Interviewer: This site on Tankyrase 2 mixes charged side chains with hydrophobic patches across helices and loops. A binder has to cover the greasy parts without burying charges that lack partners. Ours is an antibody Fv.

The target sequence is: MDLWQFTPLHEAASKNRVEVCSLLLSYGADPTLLNCHNKSAIDLAPTPQLKERLAYEFKGHSLLQAAREADVTRIKKHLSLEMVNFKHPQTHETALVMFQI

The starting design is: VH: QVQLVQSGAEVKKPGASVKVSCRASGYTSIGIFVSWVRQAPGQGLEWMGWILEVFGSPDYSQKLQGRVTMTTDTSTNTVYMELRTLQSDDTAVYYCARTAPSSDYPYYGNIMGVWGQGTTVTVSS VL: DVVMTQSPLSLPVTLGQPASISCRSSQSLLDSNGNTWLNWFQQGPGQSPRRLIYKASDRASGVPDRFSGSGSGTDFTLKISRVEAEDVGVYYCMQTYQYPLTFGGGTKVEIK

The predicted pose of the binder on its target:
């Protein structure tokens, strides 16, 4: 069985565990990693809502991490109309708050 | 304002392939779904599938699985839909439709908020 | 698959009078957050579709307020309070709750 090549995010996404996916993403899980069947967690998500959430929160956390590191080049790379006010799903902090820390 | 411009009309023989392009102008949003919808003459709308533009992650309708490929070119804000092994009942107008721009999450409430002009594909022997 | 059933198939209307179109889904479109993933589109003759209503009752940008959507769970209605000549065309409901995305069969609105 190919279970060893599934990440926790693959499992959570395939089972539509939205809150678990959000938490895993906040700890740096990568929803684009491919399993042994060449499927990402985004691919395995069974609903449009979860697919969008995986993509949105991955980009949002990338922005927050760039802000935490004060990496202006990466902040500009991830910043957009949709991302500028991204809030951490658990703490509700924005990139601006992270940058100041 | 976002506009979607599709490639021009195509006439194909049965068994051929067609590749339709859909280019967005105005501005680009991350995580946006681009859908393909077709309409046979005198018929209703049929969802063919979509792709998350930035990630290149498509989902296809079961009916078309194996015959359709959707790809993206983020450098030009263009999405492509290729339909292979064309049959006469693939004659239709093919539309791309995109999530409307919004600062409000979740964006899937705005799916298919912006439509292209349509591309007529005629399959005849 | 979620089956979307529209009625009537054809709706002759009188200018200035109200019109009402029904859509029924084979399962609830209500998610756990209270959102209802039902859309309405209008396609005028020879034109691309345009979205009128999303989330069952929210009007899309630029849509006149004579259009309104309502409904819950599985039963949905699009109303036009006073029909104008530009309202002719085919109206479609569509669900975005789950794969595959599915349209209703359409309702043709035409002036008597």
């Amino acid at each position: 069985m190919d279970l060893w090549q599934f990440t926790p995010l693959h499992e959570a996404a395939s089972k539509n565990r939205v809150e678990v996916c959000s938490l895993l993403l906040s700890y740096g899980a990568d929803p684009t990693l491919l399993n042994c069947h060449n499927k990402s967690a985004i691919d395995l998500a069974p609903t449009p809502q979860l697919k969008e959430r995986l993509a949105y929160e991955f980009k949002g956390h990338s922005l927050l991490q760039a802000a935490r590191e004060a990496d202006v080049t990466r902040i500009k790379k991830h910043l957009s109309l949709e991302m500028v006010n991204f809030k951490h799903p658990q703490t509700h902090e924005t990139a601006l708050v992270m940058f100041q820390i | 304002q976002v506009q979607l411009v599709q490639s021009g009309a195509e006439v194909k023989k049965p068994g051929a392939s067609v590749k339709v392009s859909c280019r967005a102008s105005g501005y680009t949003s991350i995580g946006i779904f681009v859908s393909w919808v077709r309409q046979a003459p005198g018929q209703g709308l049929e969802w063919m599938g979509w792709i998350l533009e930035v990630f290149g992650s498509p989902d296809y309708s079961q009916k078309l699985q194996g015959r359709v490929t959707m790809t993206t070119d983020t450098s030009t804000n263009t999405v492509y839909m290729e339909l292979r092994t064309l049959q006469s009942d693939d004659t239709a107008v093919y539309y791309c439709a995109r999530t409307a721009p919004s600062s409000d999450y979740p964006y899937y409430g705005n799916i298919m908020g912006v439509w292209g002009q349509g591309t007529t594909v005629t399959v005849s022997s | 698959d979620v089956v979307m059933t529209q009625s009537p198939l054809s709706l002759p209307v009188t200018l200035g009078q109200p019109a009402s179109i029904s859509c029924r889904s084979s399962q609830s479109l209500l998610d756990s957050n209270g959102n209802t993933w039902l859309n309405w589109f209008q396609q005028g003759p020879g034109q691309s579709p345009r979205r009128l209503i999303y989330k069952a009752s929210d009007r899309a940008s630029g849509v006149p307020d004579r259009f309104s959507g309502s409904g819950s769970g599985t039963d949905f209605t699009l109303k036009i309070s006073r029909v104008e000549a530009e309202d002719v065309g085919v109206y479609y409901c569509m669900q975005t709750y789950q794969y595959p995305l599915t349209f209703g069969g359409g309702t043709k609105v035409e002036i008597k």

How should I read your answers?

Designer: Every structure and binding outcome here is a computed estimate, and none has been measured. H: marks the antibody's heavy chain, L: its light chain, and unprefixed residues belong to the target. Numbering runs sequentially along each chain.

Interviewer: L:N33, in CDR-L1, has no stable contact with the target. If the starting design acquires L:N33D, which way would binding move?

Designer: Upward, the prediction says, so this becomes the current lead. The aspartate adds a negative charge but only grazes V18, which doesn't explain the gain.

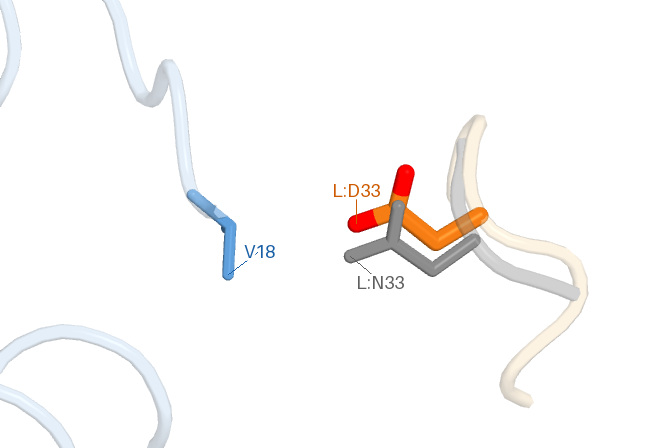
L:N33D near V18, with the old side chain in gray, the new one in orange and the target in blue. These views use one predicted model apiece and draw its polar contacts as dashes; the description keeps to bonds found in a majority of the models.

Interviewer: L:Y99, in CDR-L3, lies against P46, T47, P48 and K51. How does binding shift, if at all, with L:Y99S?

Designer: It is predicted to shift downward, so the tyrosine stays. Serine holds none of those contacts. Prolines offer flat nonpolar surfaces that suit an aromatic ring, and serine is probably too short to reach them.

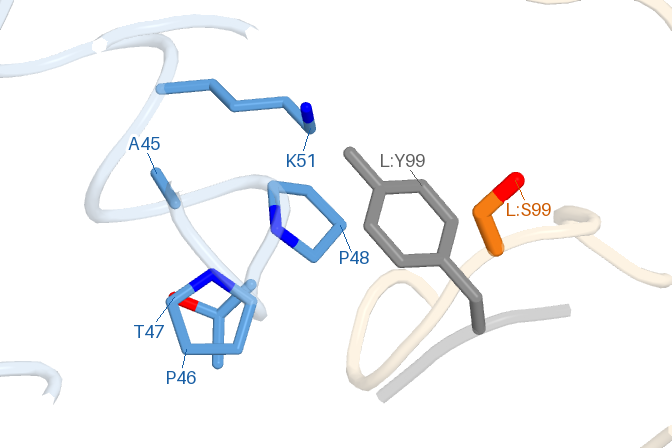
L:Y99S with P46, T47, P48 and K51.

Interviewer: H:S102, in CDR-H3, has no lasting target contact. Is H:S102T worth pursuing?

Designer: Yes, it is predicted to bind better, and it becomes the current lead. Threonine brushes L81 and E82. Meanwhile H:Y27 gains hydrogen bonds to E82 and the L81 backbone, and the H:S57 backbone gains one to K51. The branched side chain may steady the loop and help its neighbours settle.

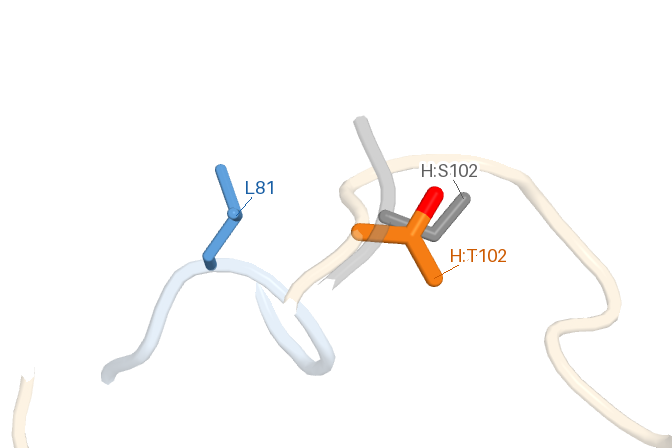
H:S102T beside L81.

Interviewer: H:I111 in CDR-H3 skims E52, and L:Y97 in CDR-L3 makes a backbone hydrogen bond to Q49. Suppose the current lead acquires H:I111R/L:Y97D. Where would binding go?

Designer: Sharply downward, by prediction. The arginine finds no stable partner, and the aspartate loses the hydrogen bond, just grazing T47, P48 and Q49. The H:S29 bond to E82 and the H:I30 contact with K59 also disappear. Unpaired charges may be the cost, but I can't separate the two changes.

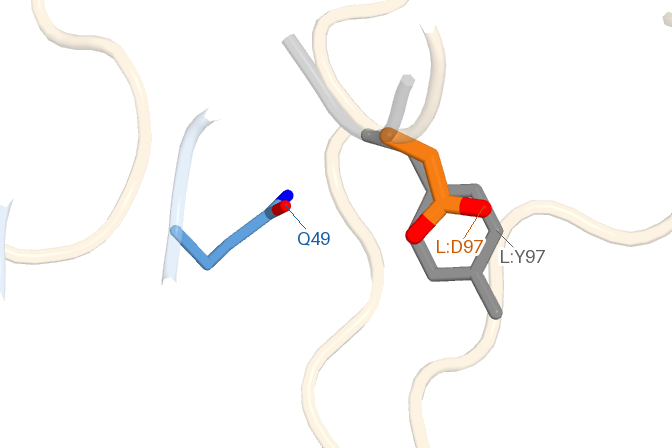
L:Y97D beside Q49.

Interviewer: L:W37, in CDR-L1, rests against Q49. Can you tell me how binding shifts with L:W37S?

Designer: Predicted binding falls steeply, and the mutant has no reliable docked structure. Tryptophan probably provides a broad shelf for Q49, and may support nearby antibody loops, in a way serine cannot.

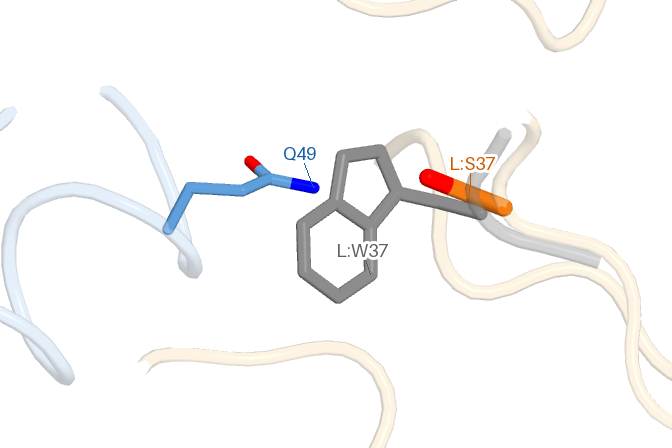
L:W37S beside Q49.

Interviewer: H:F55, in CDR-H2, nestles among T32, I42, A55, F58 and K59. Is H:F55W worth pursuing?

Designer: No, it is expected to bind far worse. Tryptophan keeps only T32 and I42. New contacts elsewhere, including a salt bridge from H:R98 to E82, don't compensate, and H:Y27 loses its hydrogen bonds. The largely hydrophobic pocket seems to fit one ring, with a double ring pushing the antibody out of position.

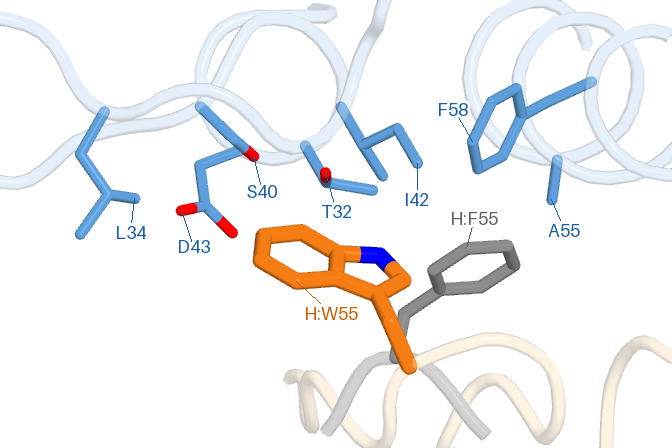
H:F55W with T32, I42, A55 and F58.

Interviewer: H:P101, in CDR-H3, makes glancing contact with L81 and E82. With H:P101Y, which direction would binding take?

Designer: Downward, most likely, so the proline stays. Tyrosine does settle against Y56 and E82, but H:Y27 loses its hold on L81 and its hydrogen bond to E82. The ring may crowd that neighbour, or the loop may need proline's stiffness.

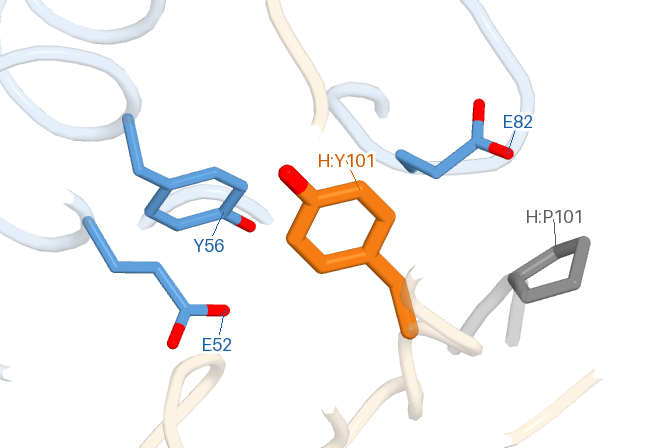
H:P101Y with E52, Y56 and E82.

Interviewer: H:S29 in CDR-H1 hydrogen-bonds to E82, while L:Y99 covers P46, T47 and P48. How does binding shift with H:S29F/L:Y99H?

Designer: The prediction drops a long way, with no trustworthy bound arrangement. Phenylalanine cannot supply serine's hydroxyl, and histidine is smaller and more polar than tyrosine. Either could be responsible.

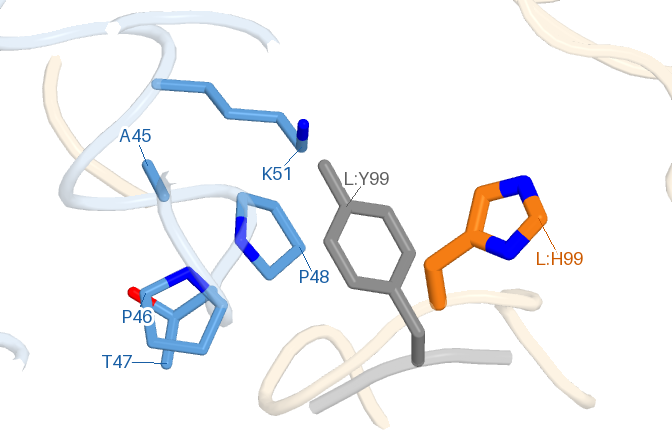
L:Y99H with P46, T47, P48 and K51.

Interviewer: H:Y107, in CDR-H3, leans on Y56 and E82. Is H:Y107H worth pursuing?

Designer: Not for binding, which is predicted to stay about the same, so the current lead stands. Histidine keeps Y56 but not E82. H:Y108 gains a hydrogen bond to E57, while H:Y27 lets go of L81. A smaller ring seems adequate here, or the gains and losses may cancel.

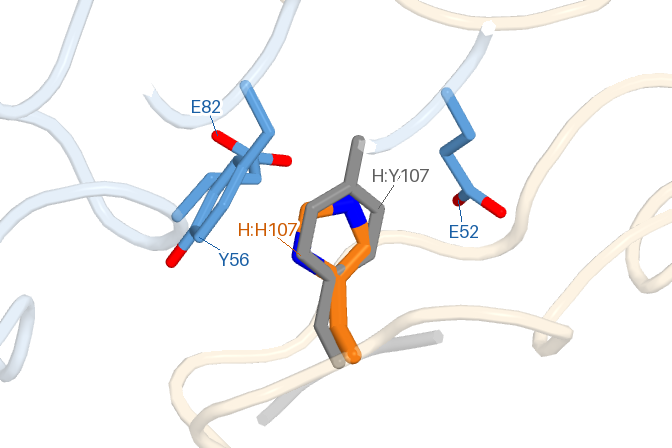
H:Y107H with E52, Y56 and E82.

Interviewer: L:T96, in CDR-L3, hydrogen-bonds to Q49 through its backbone. If the current lead takes on L:T96F, where does binding move?

Designer: Probably nowhere: the prediction is flat, and we keep threonine. Phenylalanine makes the same backbone bond and adds no target contact, which likely explains why such a different side chain matters so little.

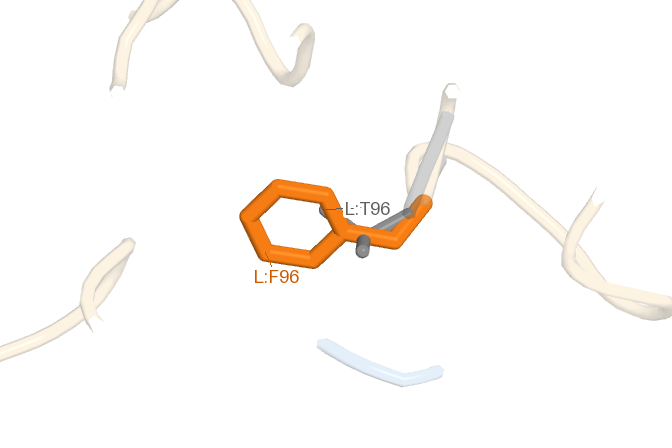
L:T96F, with no target residue close enough to draw.

Interviewer: H:T102 lightly touches L81 and E82, and L:W37 supports Q49. What shift, if any, comes with H:T102S/L:W37F?

Designer: A large downward one is predicted, and no convincing complex forms. This undoes the earlier threonine gain and also shrinks the ring under Q49. Both may contribute, so it doesn't tell us how phenylalanine would fare alone.

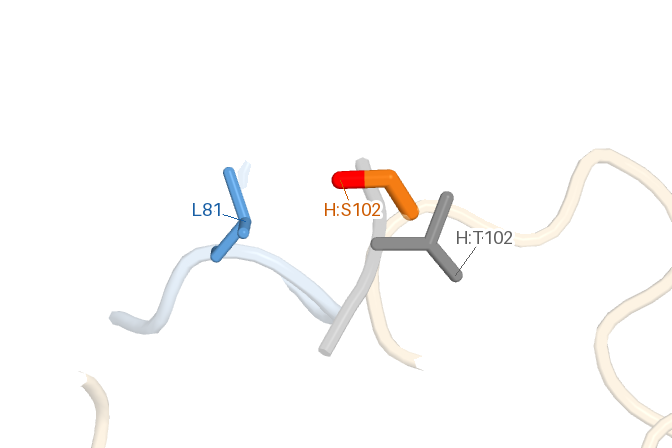
H:T102S beside L81.

Interviewer: Back to L:Y99, lying over P46, T47 and P48. Is L:Y99G worth pursuing?

Designer: No, its predicted binding is much weaker. Glycine scarcely reaches P48. The heavy chain picks up contacts, including H:F33 with P48, but H:Y27 loses its hydrogen bonds. As with serine, the missing ring is the likely cause, and glycine may also loosen the loop.

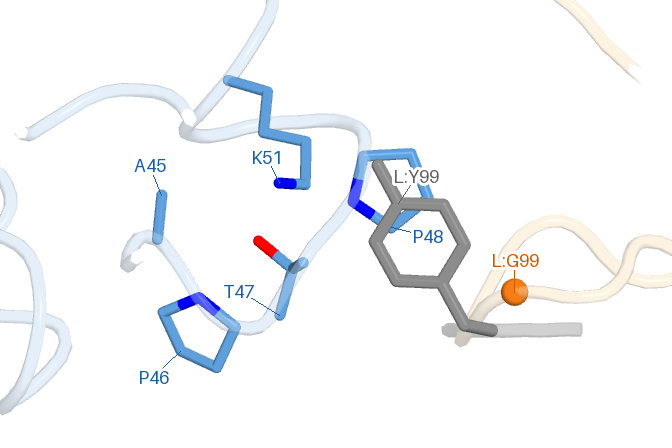
L:Y99G with P46, T47, P48 and K51.

Interviewer: H:L52 in CDR-H2 sits against K51 and A55, and L:Y99 against that same proline-rich stretch. Which way would H:L52I/L:Y99R move binding?

Designer: Far downward in the prediction, with no dependable placement on the target. Isoleucine branches closer to the backbone, and arginine brings a positive charge near K51. Losing the tyrosine fits the earlier results, but neither change is isolated.

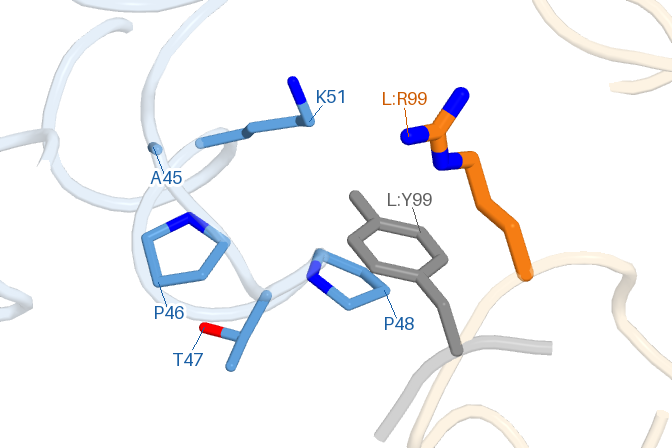
L:Y99R with P46, T47, P48 and K51.

Interviewer: H:G109, in CDR-H3, just reaches E52. How does binding shift with H:G109V?

Designer: It is modelled as dropping heavily. Valine has no stable target contact, and the surroundings rearrange: H:Y105 and H:Y107 engage E52, while H:S103 loses its backbone bond to N85. The loop probably needs a bend or a tight fit that glycine permits and valine doesn't.

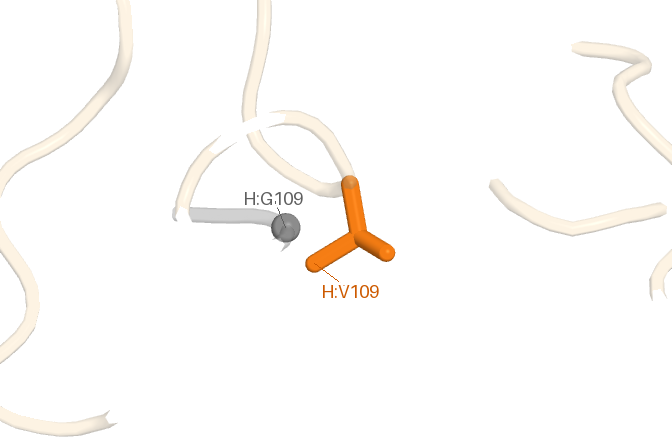
H:G109V, with no target residue close enough to draw.

Interviewer: In the current lead, L:D33 sits near E19, a like charge. Is L:D33R worth pursuing?

Designer: No, it is predicted to bind far worse, and its position on the target is uncertain. Arginine looks like a partner for E19, but R53 is also nearby. Repulsion from R53 would fit aspartate outperforming both asparagine and arginine, though arginine's bulk could matter too.

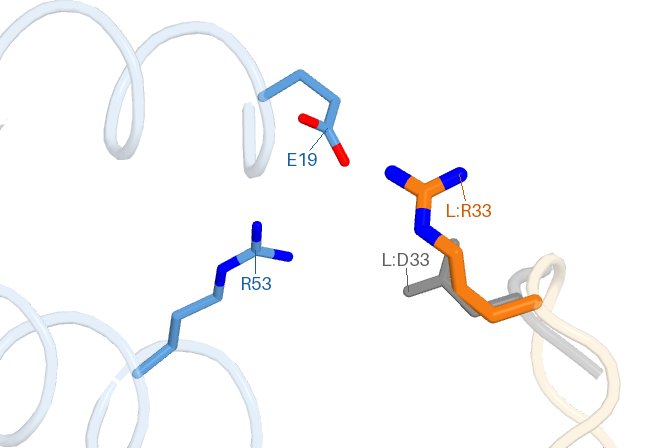
L:D33R, laid onto the earlier design's pose, with E19 and R53.

Interviewer: H:Y105, in CDR-H3, contacts Y56, N85, F86 and K87, and hydrogen-bonds to the K87 backbone. Given H:Y105E, which way would binding go?

Designer: Strongly downward, by prediction, with no credible binding geometry. Glutamate could in principle pair with K87, but it probably can't replace a ring that covers two aromatic residues and donates a hydrogen bond.

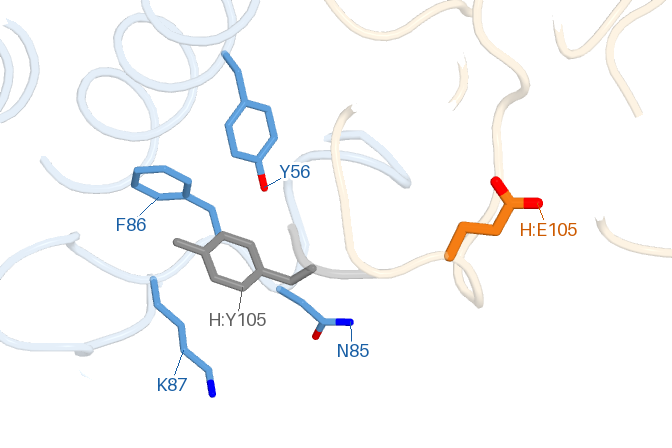
H:Y105E, laid onto the earlier design's pose, with Y56, N85, F86 and K87.

Interviewer: H:V54 in CDR-H2 grazes K59. H:S103 in CDR-H3 rests on L81 and makes a backbone hydrogen bond to N85. How does binding shift with H:V54D/H:S103T?

Designer: It is predicted to shift upward, and both changes enter the current lead. The aspartate forms a salt bridge with K59, the threonine keeps serine's contacts, and H:Y108 gains a hydrogen bond to E57. The charge pair is a plausible reason, but neither change appears alone, so the credit belongs to the combination.

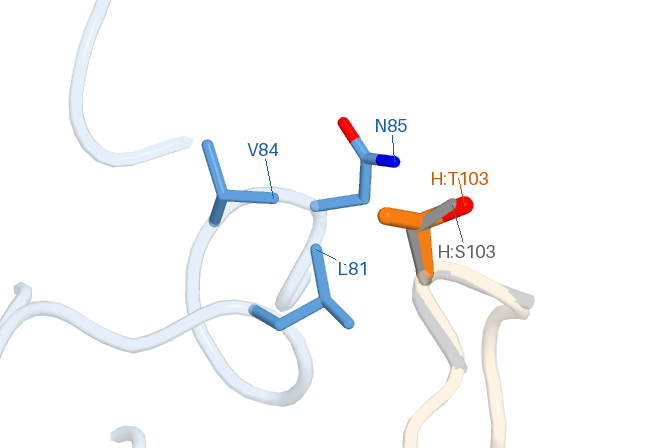
H:S103T with L81, V84 and N85.

Interviewer: L:Y97 still has its backbone hydrogen bond to Q49. Is L:Y97M worth pursuing?

Designer: Not for binding: the prediction is essentially unchanged, so tyrosine stays. Methionine loses that bond and only brushes P48 and Q49, suggesting that neither the bond nor the ring is essential.

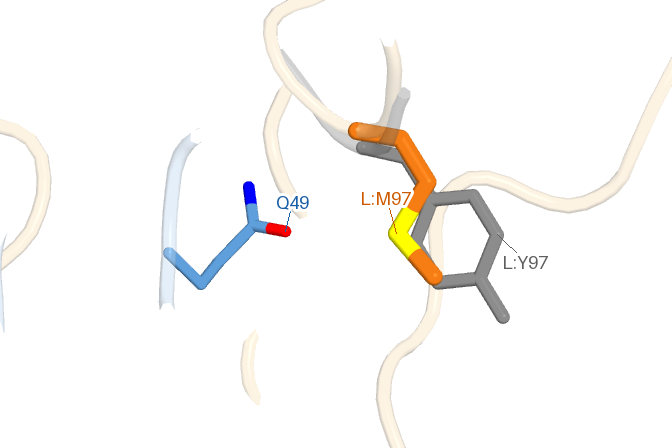
L:Y97M beside Q49.

Interviewer: Which design comes out best overall?

Designer: The one carrying H:V54D/H:S102T/H:S103T/L:N33D. It is predicted to bind far better than the start, with moderate confidence in the modelled interface. In that model L:D33 forms a salt bridge with R53, though it remains close to E19.

Its sequence is: VH: QVQLVQSGAEVKKPGASVKVSCRASGYTSIGIFVSWVRQAPGQGLEWMGWILEDFGSPDYSQKLQGRVTMTTDTSTNTVYMELRTLQSDDTAVYYCARTAPTTDYPYYGNIMGVWGQGTTVTVSS VL: DVVMTQSPLSLPVTLGQPASISCRSSQSLLDSDGNTWLNWFQQGPGQSPRRLIYKASDRASGVPDRFSGSGSGTDFTLKISRVEAEDVGVYYCMQTYQYPLTFGGGTKVEIK

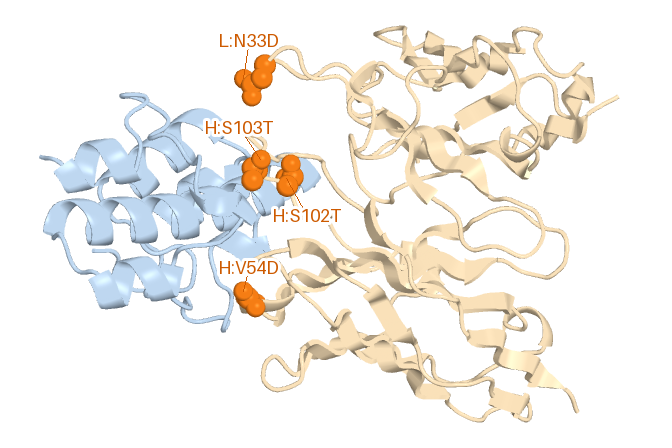
The final complex, with the target in pale blue, the binder in pale orange and the side chains that differ from the start as orange spheres.

Interviewer: So what does this target want from a binder?

Designer: The predictions favor well-fitted aromatic residues at the main contacts: H:F55 in the pocket around I42, A55 and F58, H:Y105 against Y56 and F86, L:Y99 over P46 to P48, and L:W37 against Q49.

Around those, they favor acidic side chains facing the target's basic ones, with L:D33 near R53 and H:D54 near K59, alongside the original pairing of H:D59 with K51. In CDR-H3 they favor H:P101, H:T102 and H:G109, probably for loop shape. H:T103 is supported only in combination with H:D54. The hold of H:Y27 on L81 and E82 weakens in several poorer mutants and looks worth protecting.

L:T96, L:Y97 and H:Y107 each tolerate a substitution without predicted gain. The changes to avoid are enlarging H:F55, stripping the rings from H:Y105, L:Y99 or L:W37, adding bulk at H:P101 or H:G109, and placing a charge to suit one target residue while ignoring its neighbours.